# A nanobody against a Vibrio DUF2799 domain-containing protein

Target sequence: MSWQQFGEQWALKGYVVEPETKLRSKIPDVTTSQYKAYLKGYQEGKSEYCKQDPFVLGRNGKIYYGICNEIDRMYLDEYWRGKNARAKR

Starting nanobody, numbered sequentially along the chain: QVQLQESGGGLVQPGGSLRLSCAASGSIVSIYDMGWYRQPPGKQREWVATIFRPDLILYADSVKGRFAISRDNAKNTVYLQMNDLKPEDTAVYYCNAYSDSENSWGQGTQVTVSS

All structures and outcomes here were computed, so every statement about binding is a prediction rather than a measurement.

## CDR2 and the target's aromatic residues

Step 1 made Phe52Ile, Leu58Thr and Tyr98Ile in the nanobody. Phe52 had rested against target Phe6, Trp10, Leu23 and Lys26, and Leu58 against target Trp3 and Phe6. Tyr98 had met target Lys22, Ser25 and Lys26, hydrogen-bonding to the serine. Binding was predicted to diminish sharply, and the start remained the working design. No reliable complex emerged, perhaps because isoleucines could not cover as much surface as the two rings.

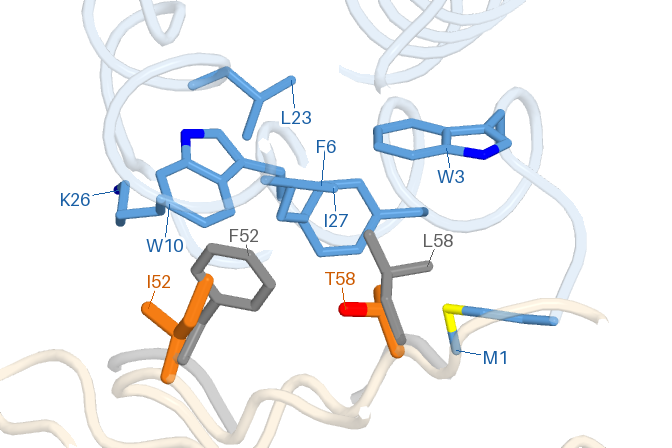
Phe52Ile and Leu58Thr laid onto the earlier pose near target Trp3, Phe6 and Trp10, with old side chains gray, new ones orange and target residues blue. Only one of the repeated predictions is pictured each time, with dashes for its possible hydrogen bonds; the text goes by what most predictions agree on, which may be fewer bonds.

Step 2 combined Arg53Tyr, Pro54Ala and Leu58Phe. Arg53 had grazed target Trp10 and Tyr15, Pro54 had sat against target Trp10, Lys13 and Tyr15, and Leu58 against target Trp3 and Phe6. The set was predicted to diminish binding greatly and was dropped. Its placement was uncertain, but alanine may have underfilled one spot while the new rings crowded others.

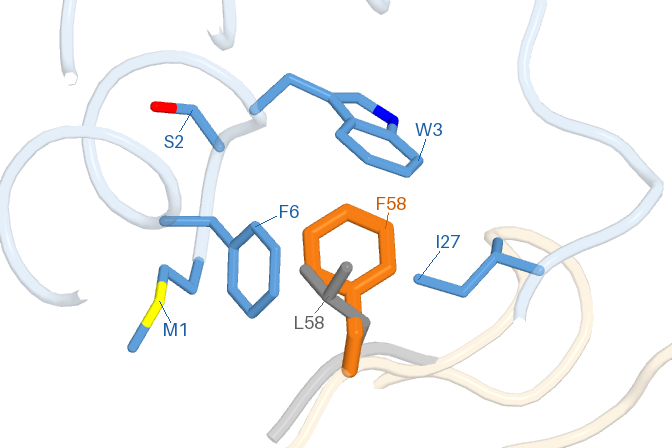
Leu58Phe beside target Trp3, Phe6 and Ile27.

Step 3 introduced Asp33Ser, Thr50Ile and Leu56Val. Asp33 had formed a salt bridge with target Lys26, Thr50 had brushed target Ile27, and Leu56 had touched target Phe6, Gln9 and Trp10. Predicted binding diminished steeply, so none was kept. The model could not place this variant, and the loss of the charge paired with Lys26 was one plausible cause.

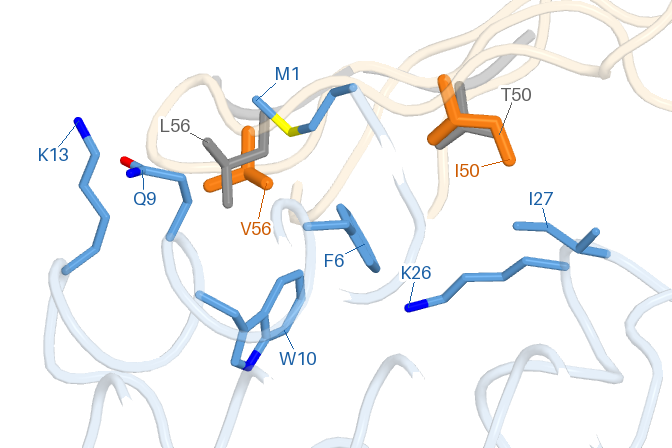
Leu56Val and Thr50Ile near target Phe6, Trp10, Lys26 and Ile27.

Step 4 tried Arg53Gly, Leu58Pro and Ser101Val. Arg53 had lightly touched target Trp10 and Tyr15, Leu58 had met target Trp3 and Phe6, and Ser101 had no lasting contact. These edits were predicted to diminish binding heavily and were discarded. No dependable pose resulted; flexible glycine and restrictive proline could both have disturbed the CDR2 backbone.

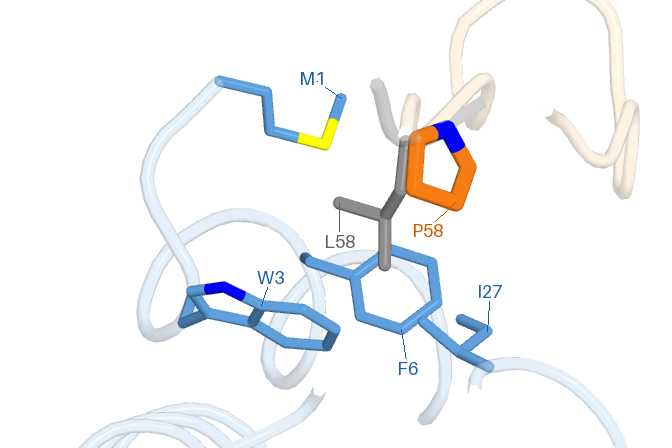
Leu58Pro near target Trp3, Phe6 and Ile27.

Step 5 made Arg53Asn, Leu56Tyr and Tyr98Ser. Arg53 had skirted target Trp10 and Tyr15, Leu56 had lain against target Phe6, Gln9 and Trp10, and Tyr98 against target Lys22, Ser25 and Lys26. The prediction was greatly diminished binding, and the start stood. The complex was unsettled, possibly because serine left a gap at 98 or tyrosine was too bulky at 56.

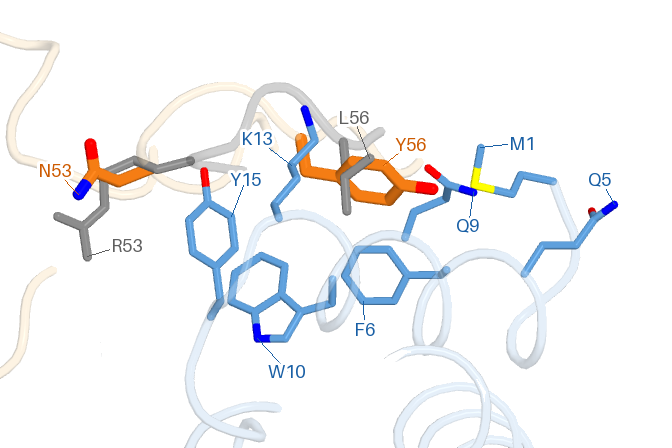
Leu56Tyr and Arg53Asn near target Phe6, Gln9, Trp10 and Tyr15.

Step 6 brought together Pro54Ile, Leu56Val and Leu58Ala. Pro54 had contacted target Trp10, Lys13 and Tyr15, Leu56 target Phe6, Gln9 and Trp10, and Leu58 target Trp3 and Phe6. The trio was predicted to boost binding and entered the working design.

Ile54 kept proline's partners and also reached target Phe6 and Gln9. Val56 now met target Met1 and Phe6, and Ala58 met target Ile27. In the framework, Tyr37 moved its hydrogen bond from the backbone of target Lys26 to that of Ser25, while Trp47 bonded to the Lys26 backbone and gained contact with target Pro28. A longer hydrophobic side chain at 54 with smaller neighbors probably let the nanobody settle differently, though no edit could be credited alone.

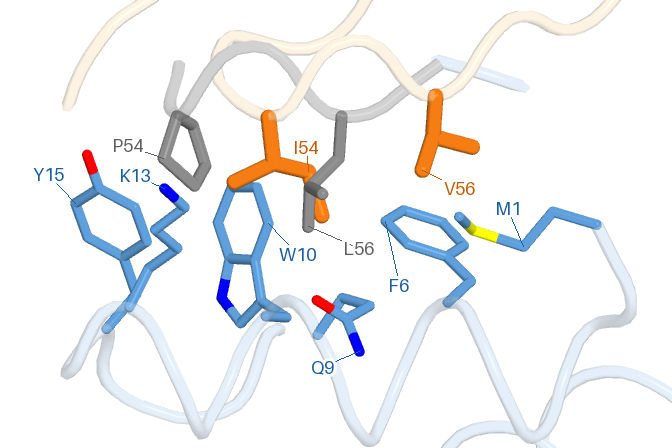
Pro54Ile and Leu56Val beside target Met1, Phe6, Gln9, Trp10, Lys13 and Tyr15.

## CDR1, CDR3 and the flanks of target Lys26

Step 7 made Ile28Pro, Met34Leu and Asn103Ser, at nanobody positions with no consistent target contact. Together they were predicted to boost binding, and all were carried forward. The new residues made no steady contact either, so contacts did not explain the gain. An effect on loop shape was possible.

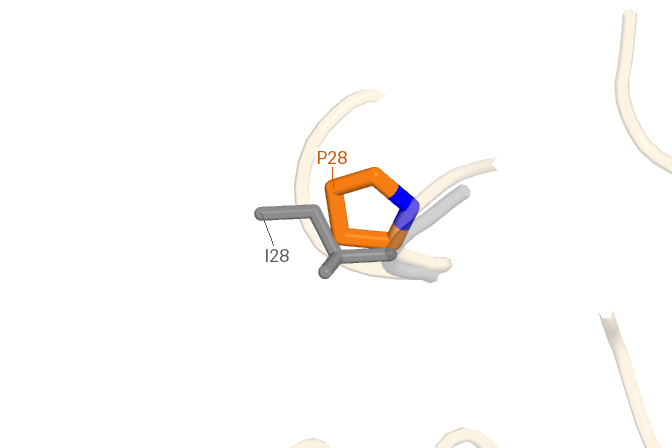
Ile28Pro, with no target residue close enough to be drawn.

Step 8 tested Phe52Val, Arg53Trp and Ala58Trp. Phe52 had nestled among target Phe6, Trp10, Leu23, Lys26 and Ile27. Arg53 now lay against target Trp10 and Tyr15, near the like charge of Lys26, and Ala58 touched target Ile27. Binding was predicted to diminish drastically, and the working design stayed. No trustworthy pose emerged. Valine may have hollowed out the hydrophobic center while the tryptophans crowded its edges.

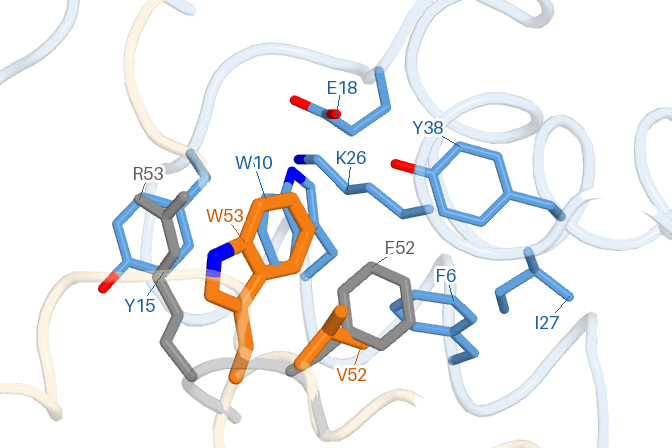
Arg53Trp and Phe52Val laid onto the earlier pose near target Phe6, Trp10, Tyr15 and Lys26.

Step 9 combined Asp33Glu, Thr50Ile and Asp100Phe. Asp33 had paired with target Lys26, close to the like charge of target Glu18. Thr50 had hydrogen-bonded to the Lys26 backbone, and the backbone of Asp100 to target Lys22. Modelled binding diminished severely, and the edits were set aside. The placement was unreliable, but isoleucine lacks threonine's hydroxyl, and the longer glutamate may have fitted poorly despite keeping the charge.

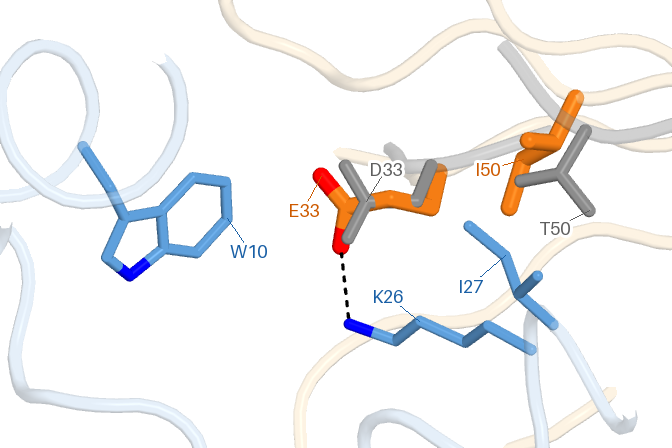
Asp33Glu and Thr50Ile near target Trp10, Lys26 and Ile27.

Step 10 made Ile54Asn, Tyr98Asp and Ser101Gly. Ile54 had spanned target Phe6, Gln9, Trp10, Lys13 and Tyr15. Tyr98 had leaned on target Lys26 and bonded to the Ser25 backbone, while Ser101 had no steady partner. The variant, predicted to diminish binding greatly, was not kept. It found no clear position, plausibly because short polar side chains replaced broad nonpolar contact at 54 and 98.

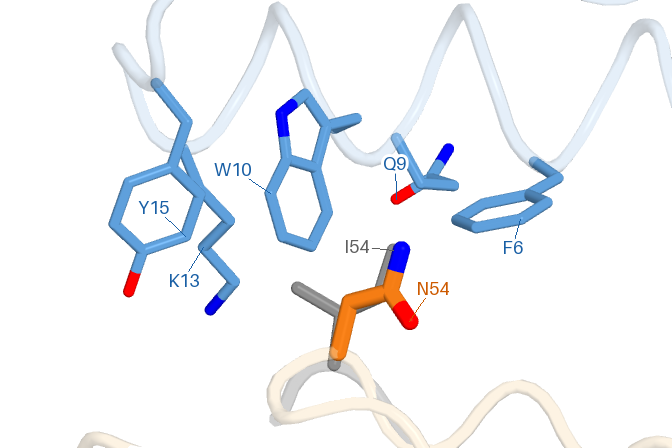
Ile54Asn laid onto the earlier pose near target Phe6, Trp10 and Tyr15.

Step 11 introduced Phe52Glu, Tyr98Arg and Ser101Arg. Phe52 had sat in the cluster around target Phe6, Trp10 and Leu23, Tyr98 at target Ser25 and Lys26, and Ser101 out of steady contact. Expected binding diminished sharply, leaving the working design unchanged. The complex could not be modelled reliably. Burying a carboxylate among hydrophobic residues was probably costly, and the target's lysines may have repelled the arginines.

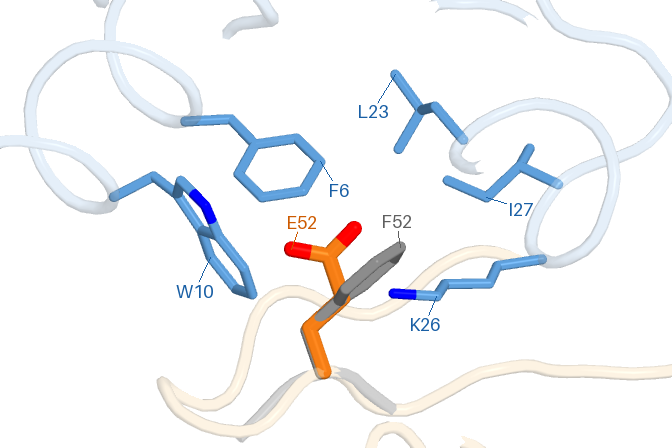
Phe52Glu laid onto the earlier pose among target Phe6, Trp10, Leu23, Lys26 and Ile27.

Step 12 tried Arg53Met, Tyr98Gln and Asp100Gln. Arg53 had touched target Trp10 and Tyr15, Tyr98 target Ser25 and Lys26, and Asp100 target Lys22. These were predicted to diminish binding by a wide margin and were dropped. No firm pose appeared. Arginine can stack its charged end on aromatic rings, which methionine may have failed to mimic, and the ring at 98 was also gone.

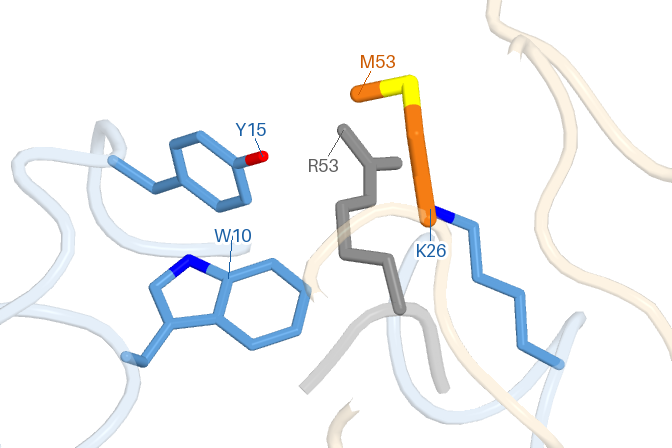
Arg53Met near target Trp10, Tyr15 and Lys26.

Step 13 made Arg53Phe, Tyr59Val and Tyr98Phe. Arg53 had met target Trp10 and Tyr15, Tyr59 had no regular partner, and Tyr98 had bonded to the backbone of target Ser25. Predicted binding was much diminished, so the working design held. The pose was again uncertain. Phenylalanine kept the ring at 98 without the hydroxyl, hinting that the hydrogen bond mattered, though either other edit could have been responsible.

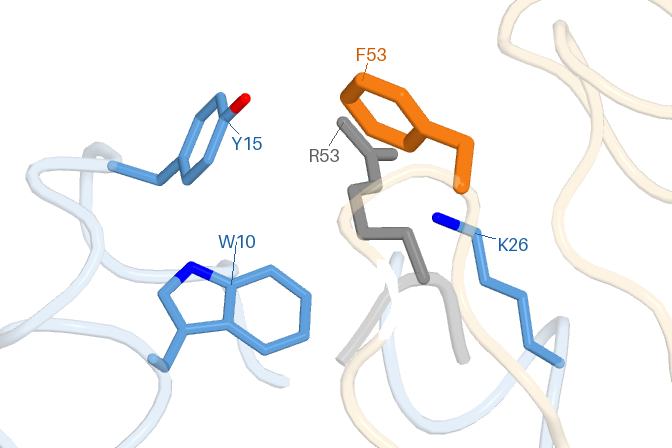
Arg53Phe near target Trp10, Tyr15 and Lys26.

## The CDR2 tip at target Phe6

Step 14 combined Pro28Ser, Ile54Pro and Val56Ile. Pro28 had made no steady contact, Ile54 had covered the patch around target Phe6, Trp10 and Tyr15, and Val56 had touched target Met1 and Phe6. The combination was predicted to diminish binding strongly and was discarded. It had no dependable placement, and proline's shorter reach may have contributed.

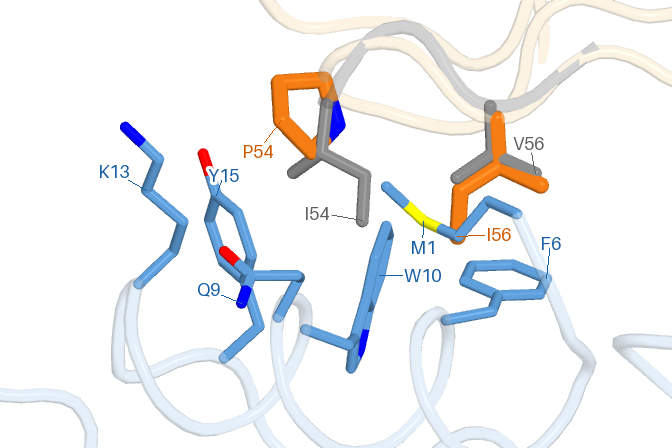
Ile54Pro and Val56Ile laid onto the earlier pose near target Met1, Phe6, Trp10 and Tyr15.

Step 15 restored starting residues with Leu34Met, Ile54Pro and Val56Leu. Leu34 had no steady target partner, Ile54 had reached from target Phe6 to Tyr15, and Val56 had met target Met1 and Phe6. Binding was predicted to diminish greatly, and the reversions were not kept. No convincing complex formed, suggesting that Ala58, Pro28 and Ser103 were not enough to sustain the earlier gains.

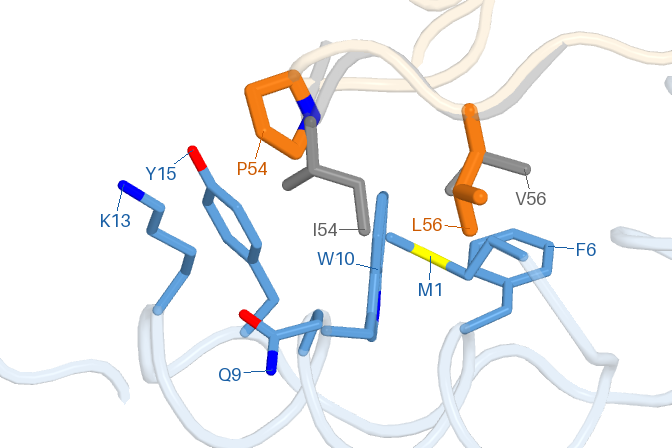
Ile54Pro and Val56Leu laid onto the earlier pose near target Met1, Phe6, Trp10 and Tyr15.

Step 16 made Val56His, Ser99Thr and Asp100Glu. Val56 had rested on target Met1 and Phe6, Ser99 had grazed target Lys22, and the Asp100 backbone had bonded to that lysine. The edits were predicted to diminish binding substantially and were left out. His56 kept valine's partners, but Thr99 lost steady contact and Glu100 only brushed Lys22. The missing hydrogen bond or histidine's greater bulk and polarity might have been the cause.

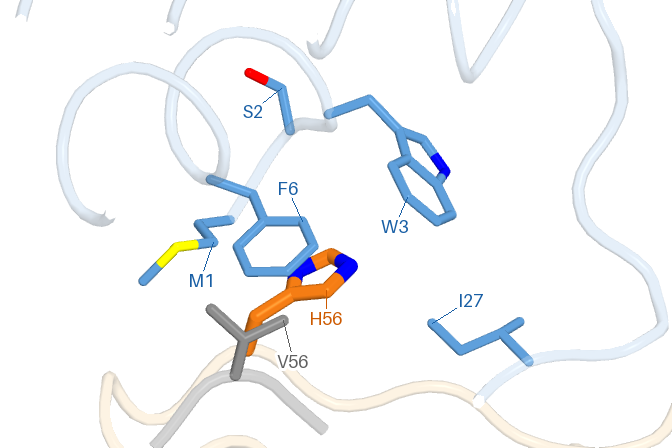
Val56His beside target Met1, Trp3 and Phe6.

## What the target wants from a binder

The best design was the one from step 7, carrying Ile28Pro, Met34Leu, Pro54Ile, Leu56Val, Leu58Ala and Asn103Ser. It was predicted to boost binding greatly over the start, with moderate confidence in the modelled interface.

Its sequence: QVQLQESGGGLVQPGGSLRLSCAASGSPVSIYDLGWYRQPPGKQREWVATIFRIDVIAYADSVKGRFAISRDNAKNTVYLQMNDLKPEDTAVYYCNAYSDSESSWGQGTQVTVSS

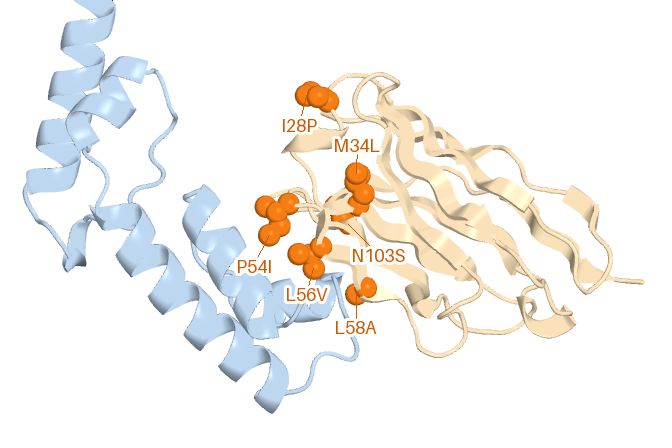
The whole final complex, with the target pale blue, the nanobody pale orange and side chains that differ from the start as orange spheres.

The predictions favored hydrophobic CDR2 side chains over target Phe6, Trp10, Tyr15 and Ile27: an aromatic ring at 52, isoleucine at 54, and compact valine and alanine at 56 and 58. They also favored keeping Arg53 against the target's rings, despite the nearby positive charge.

Around target Lys22, Ser25 and Lys26, the preferred design used Asp33 for a salt bridge and Asp100 for a bond through its own backbone. Tyr37, Trp47, Thr50 and Tyr98 supplied hydrogen bonds to the target backbone.

The predictions disfavored variants that shrank or charged position 52, replaced Arg53 or Tyr98, put rings at 56 or 58, or removed the acid at 33 or the hydroxyl at 50. Because edits always came in threes, these preferences were inferred from combinations. Leu56Val, present in both a large predicted loss and a gain, showed how much the accompanying edits could matter.